# Side-chain swaps in a nanobody against a carboxypeptidase regulatory-like domain

The target was a carboxypeptidase regulatory-like domain-containing protein from a Lentimicrobiaceae bacterium, possibly a single domain of it.

Target sequence: MRKLRTFALSLIMLSFVSCNPIEYDMFGTIEGTVLDYGTNKPLEYVSVQLSPGGKNMTTSYDGKFIFEELDANQYSLTVQKNDYETNMKTVNVIASETSSVTITMKKKNY

The modelled site comprised strands and loops bearing many threonines alongside charged, aromatic and aliphatic residues. The binder was a nanobody (VHH).

Starting nanobody: QVQLVESGGGSAQPGGSLRLSCAVSGSISRIILNGWFRQAPGKQRELVARIFSDDGETNYADSVKGRFTISRDNGWNTVYLQSNSLKPEDSAVYYCNVVIGGGRPRGVGAYWGQGTQVTVSS

All structures and effects on binding came from computation rather than experiment. Numbering ran sequentially along each chain, not by an antibody scheme, and every swap was in the binder. The starting nanobody, which could not be placed reliably on the target, was the first running best.

Trial 1. Swapping L to F at position 33 (CDR1) and N to S at position 97 (CDR3) was disfavored by the calculation. One side chain grew and the other shrank, but neither design had a dependable binding mode to explain the result. The pair was dropped.

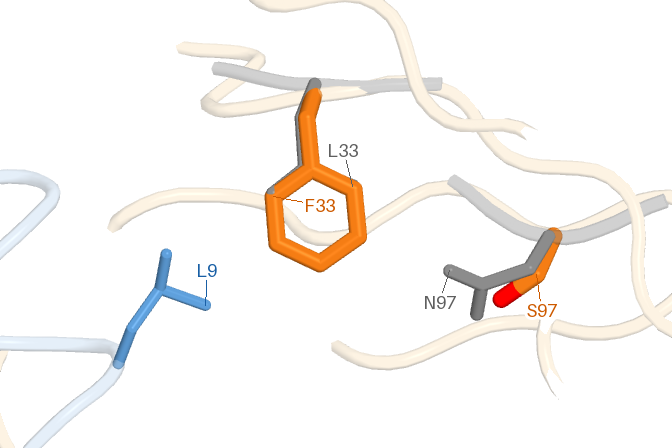
L to F at position 33 and N to S at position 97 are shown with target L9, the old binder laid onto the new pose (old side chains gray, new orange, target residues blue). Only one of the repeated predictions is pictured each time, with dashes for its possible hydrogen bonds; only those that persist from model to model count as bonds in the text.

Trial 2. With V to D at position 108 (CDR3), predicted affinity fell. A charge replaced a hydrophobic group, but placement remained too uncertain to say why that mattered. Valine stayed.

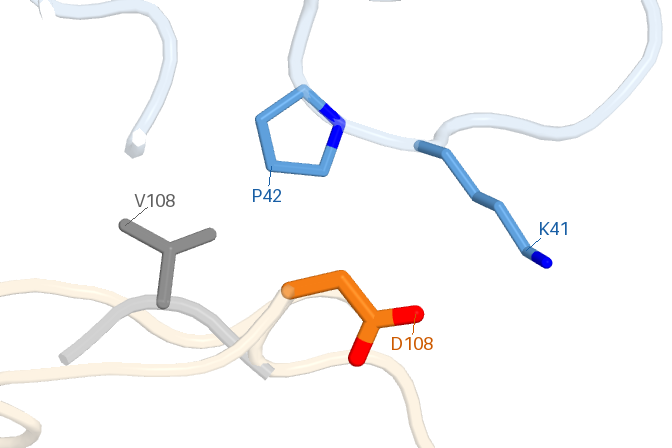
V to D at position 108 is shown with target K41 and P42, the old binder laid onto the new pose.

Trial 3. D to S at position 54 (CDR2) was predicted to be harmful. The swap removed a negative charge, though no contacts could be assigned in either design. The start remained the running best.

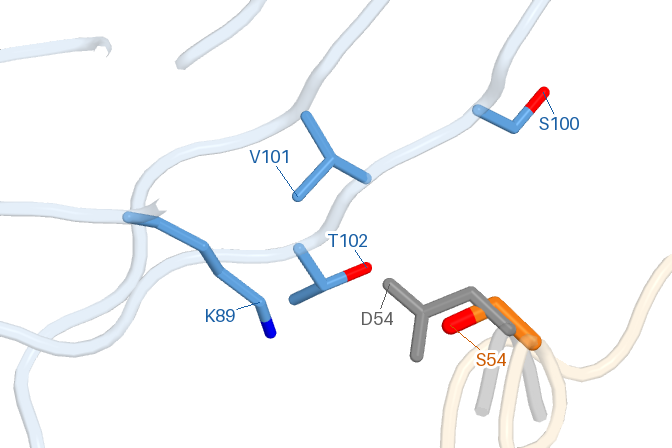
D to S at position 54 is shown with target K89, S100, V101 and T102.

Trial 4. P to G at position 105 (CDR3) was expected to enhance affinity and was carried forward. The nanobody now took a well-defined position, although its G105 made no consistent target contact. Replacing rigid proline with flexible glycine may have let the loop settle against the target.

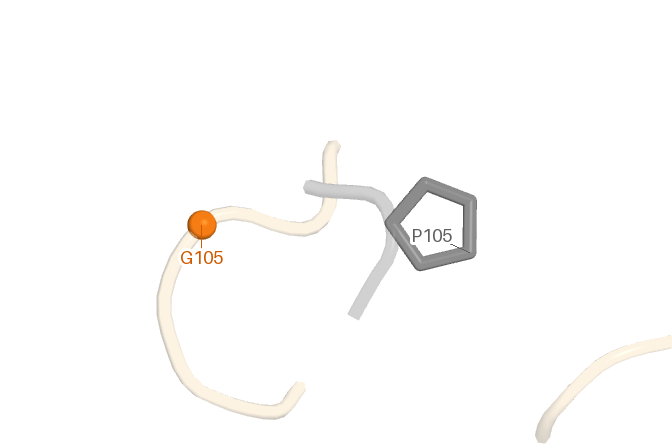
P to G at position 105 is shown with the old binder laid onto the new pose.

Trial 5. G to F at position 103 (CDR3) left predicted affinity about level. Glycine had only grazed target K64, and the phenylalanine ring found no lasting partner, so little seemed lost or gained. The running best was unchanged.

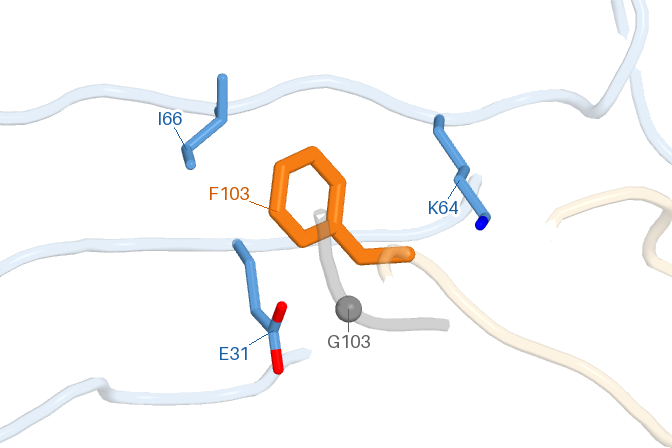
G to F at position 103 is shown with target E31, K64 and I66.

Trial 6. I to L at position 32 (CDR1) was strongly favored by the calculation and entered the running best. Isoleucine had rested against target T33 and T102, whereas leucine kept only T33, so the contacts did not explain the gain. Leucine branches farther from the backbone and may have fitted these strands with less strain.

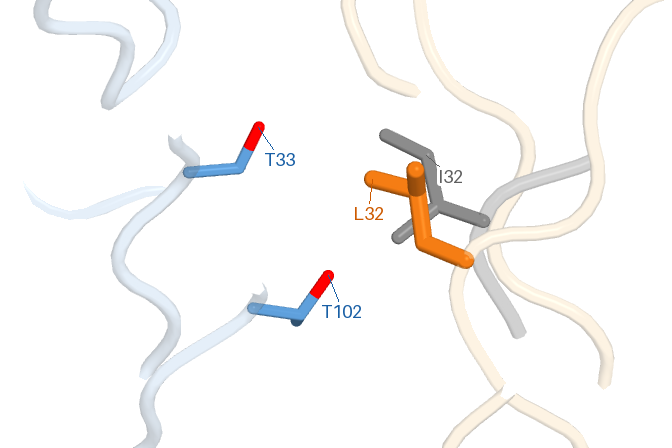
I to L at position 32 is shown with target T33 and T102.

Trial 7. Together, R to T at position 30 (CDR1) and N to R at position 59 (CDR2) were predicted to be harmless but no help, and were not kept. Position 30 lost a salt bridge to target E31 and a hydrogen bond to target S100. Binder positions 59 and 50 stopped packing against target Y37, binder V108 left target K64, and binder L33 traded target N40 for T102. The lost contacts were apparently dispensable or compensated.

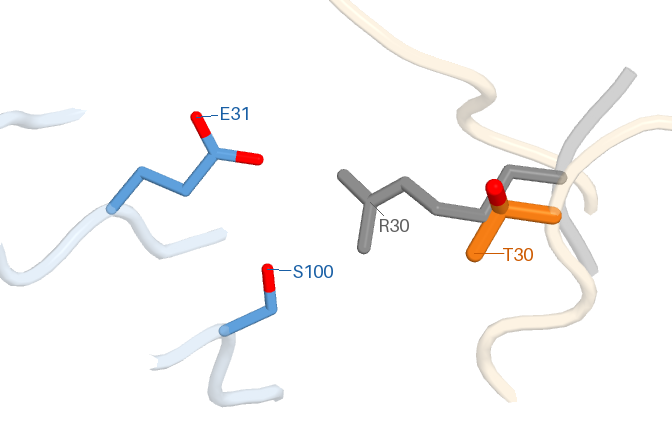
R to T at position 30 is shown with target E31 and S100.

Trial 8. After I to A at position 100 and A to D at position 110 (both CDR3), predicted affinity was essentially unchanged. Binder I100 had no regular partner, binder A110 had merely brushed target N40, and neither replacement engaged the target. Binder V99 lost its packing against target L35, as did binder V108 against target T33 and K64, at no evident cost. Neither swap was retained.

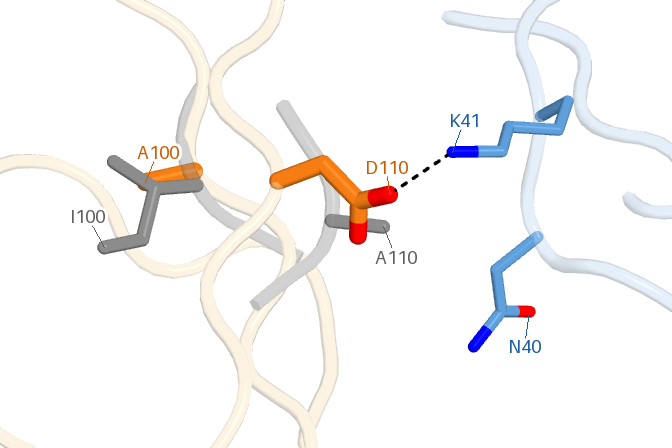
I to A at position 100 and A to D at position 110 are shown with target N40 and K41.

Trial 9. L to P at position 33 with F to L at position 52 (CDR2) was expected to reduce affinity greatly and was discarded. Binder L33 had lain against target L35 and N40, and binder F52 against target T102 and T104. The variant could not be placed reliably. Proline may have distorted the backbone, or leucine may have covered the threonines less well than a flat ring.

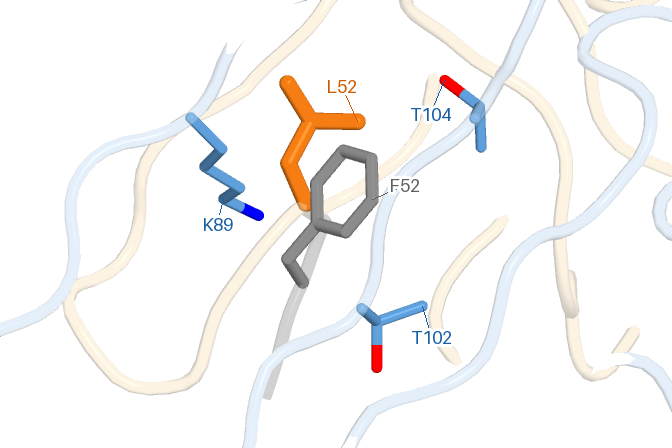
F to L at position 52 is shown with target K89, T102 and T104, the variant laid onto the earlier pose.

Trial 10. Combining L to P at position 32 with R to F at position 50 (CDR2) made predicted affinity fall steeply. Binder L32 had contacted target T33, while binder R50 had lain against target Y37 and hydrogen-bonded to its backbone and to target N40. Phenylalanine's side chain cannot donate those bonds and proline restricts the backbone, so either might explain why no clear binding mode remained. Both were dropped.

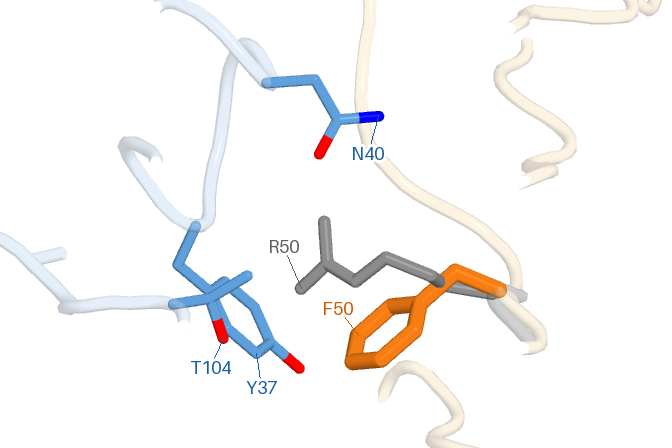
R to F at position 50 is shown with target Y37, N40 and T104, the variant laid onto the earlier pose.

Trial 11. D to P at position 55 (CDR2) plus G to I at position 102 (CDR3) was heavily disfavored by the calculation. Binder D55 had formed a salt bridge with target K89, and binder G102 had skimmed target K64. Placement became uncertain, perhaps through the lost charge or stiffer loops, and the running best stood.

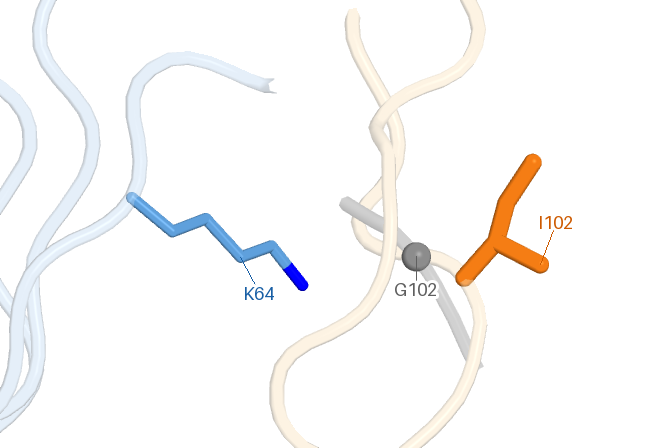
G to I at position 102 is shown with target K64.

Trial 12. L to G at position 32 and D to S at position 55 were jointly predicted to be very harmful and were set aside. They removed the side chain that met target T33 and the charge that paired with target K89. No dependable complex emerged, and the two effects could not be separated.

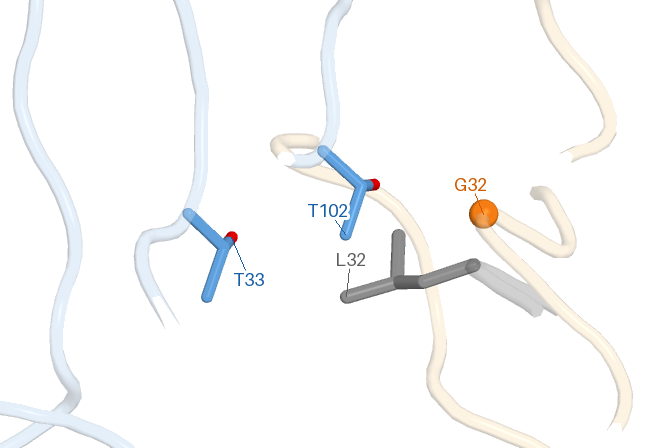
L to G at position 32 is shown with target T33 and T102.

Trial 13. With L to W at position 32 and R to K at position 50, predicted affinity fell sharply. The nanobody no longer had a settled position. Tryptophan may have been too bulky beside target T33, or lysine, though still positive, may have failed to span target Y37 and N40 as arginine had. Neither was kept.

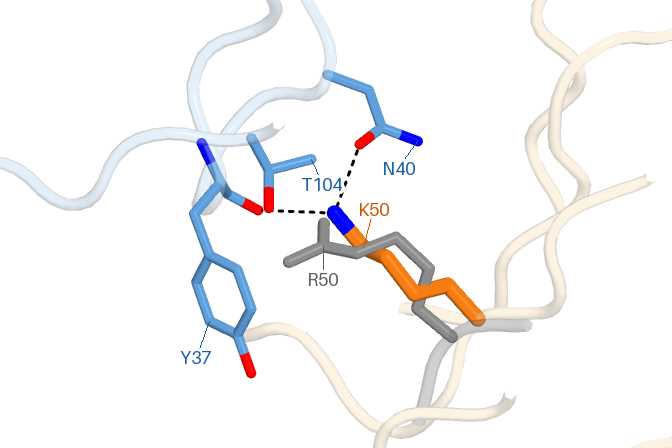
R to K at position 50 is shown with target Y37, N40 and T104.

Trial 14. D to I at position 54 was expected to reduce affinity greatly. Aspartate had formed a salt bridge with target K89, lain against target V101 and hydrogen-bonded to the backbone of target T102. Isoleucine only rested on target S100, and binder L33 also lost its packing against target N40. Hydrophobic contact apparently could not replace the polar interactions, and aspartate stayed.

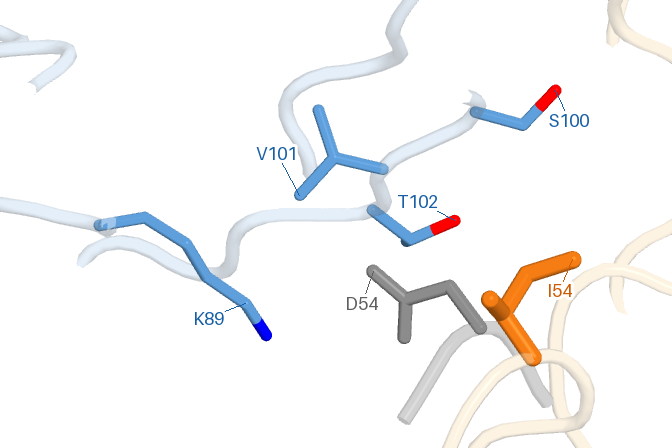
D to I at position 54 is shown with target K89, S100, V101 and T102.

Trial 15. F to W at position 52 with D to Y at position 54 was strongly disfavored by the calculation and was dropped. No reliable placement was found. The larger rings may have crowded the target strand around V101, T102 and T104, and tyrosine lacked the charge to pair with target K89.

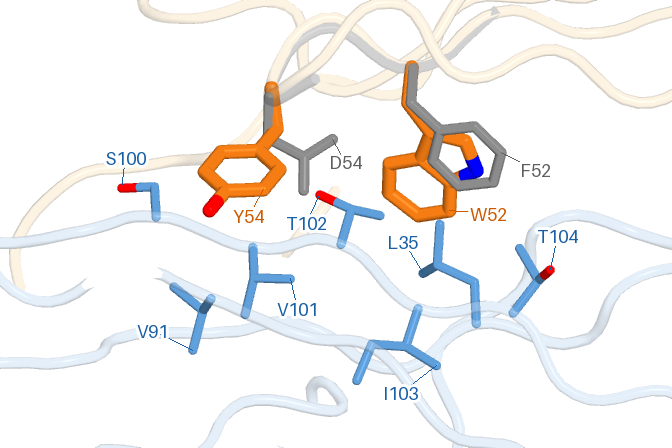
F to W at position 52 and D to Y at position 54 are shown with target L35, V91 and S100 through T104, the variant laid onto the earlier pose.

Trial 16. D to R at position 55 was predicted to be very harmful. The salt bridge to target K89 gave way to a hydrogen bond with the backbone of target T90. That bond probably could not offset losing a negative charge beside the lysine. The running best was retained.

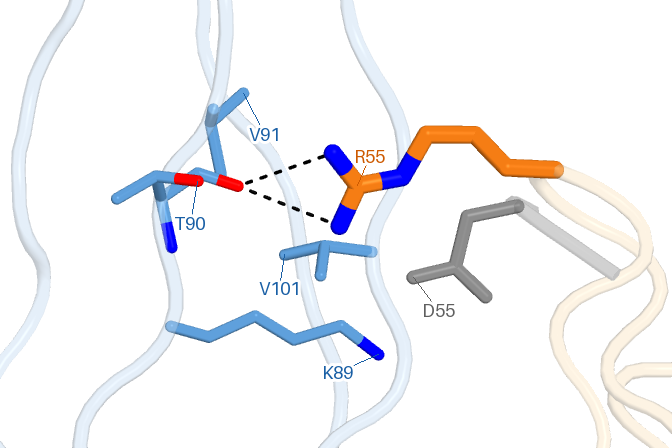
D to R at position 55 is shown with target K89, T90, V91 and V101.

Trial 17. With L to V at position 33 and G to T at position 107 (CDR3), predicted affinity rose, and both were carried forward. The shorter valine only lightly touched target L35 and N40, where leucine had packed. Glycine had lacked a steady partner, whereas threonine hydrogen-bonded to target Y61 and nestled against target Y61 and D62. Binder V108 left target P42 and gained packing and a backbone hydrogen bond with target D62. These new loop contacts plausibly contributed, but neither swap was tested alone.

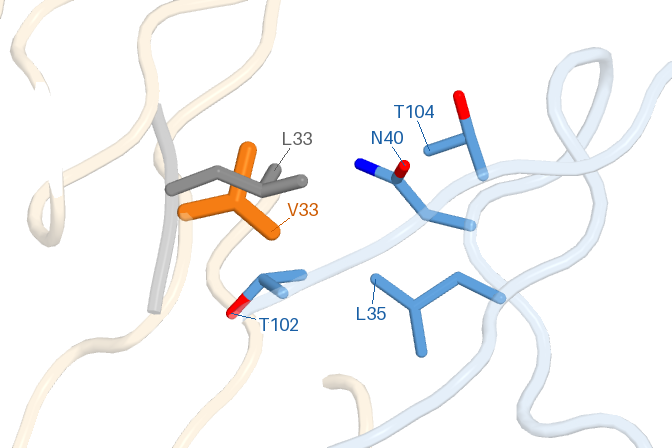
L to V at position 33 is shown with target L35, N40, T102 and T104.

The design from trial 17 was the best overall. It carried I to L at position 32, L to V at position 33, P to G at position 105 and G to T at position 107. Its interface was confidently modelled, and its predicted affinity was far above that of the start.

Final nanobody: QVQLVESGGGSAQPGGSLRLSCAVSGSISRILVNGWFRQAPGKQRELVARIFSDDGETNYADSVKGRFTISRDNGWNTVYLQSNSLKPEDSAVYYCNVVIGGGRGRTVGAYWGQGTQVTVSS

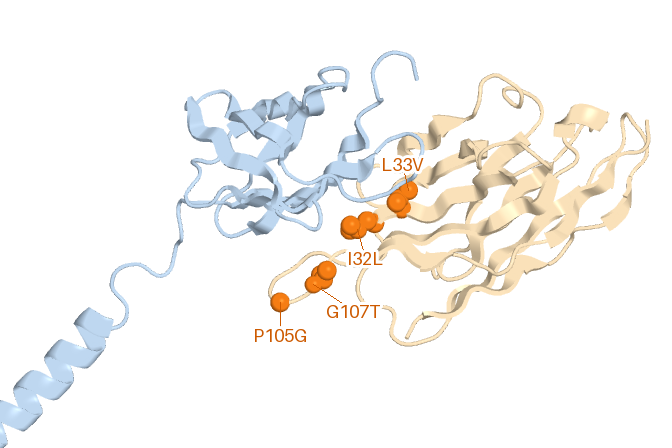
The whole final complex is shown with the target pale blue, the binder pale orange and side chains differing from the start as orange spheres.

Overall, the predictions favored aspartates at binder positions 54 and 55 facing target K89, leucine at position 32 against target T33, and flexible glycine at position 105. Paired swaps gave less direct support for arginine at position 50 beside target Y37 and N40, and for phenylalanine at position 52 over target T102 and T104. Valine at position 33 was favored together with threonine at position 107, whose small polar side chain met target Y61 and D62. Positions 30, 59, 100, 103 and 110 tolerated the swaps tried. The predictions argued against removing or reversing the negative charge at position 54 or 55, and against combinations that put proline at position 32 or 33, greatly resized position 32, or replaced binder R50 or F52.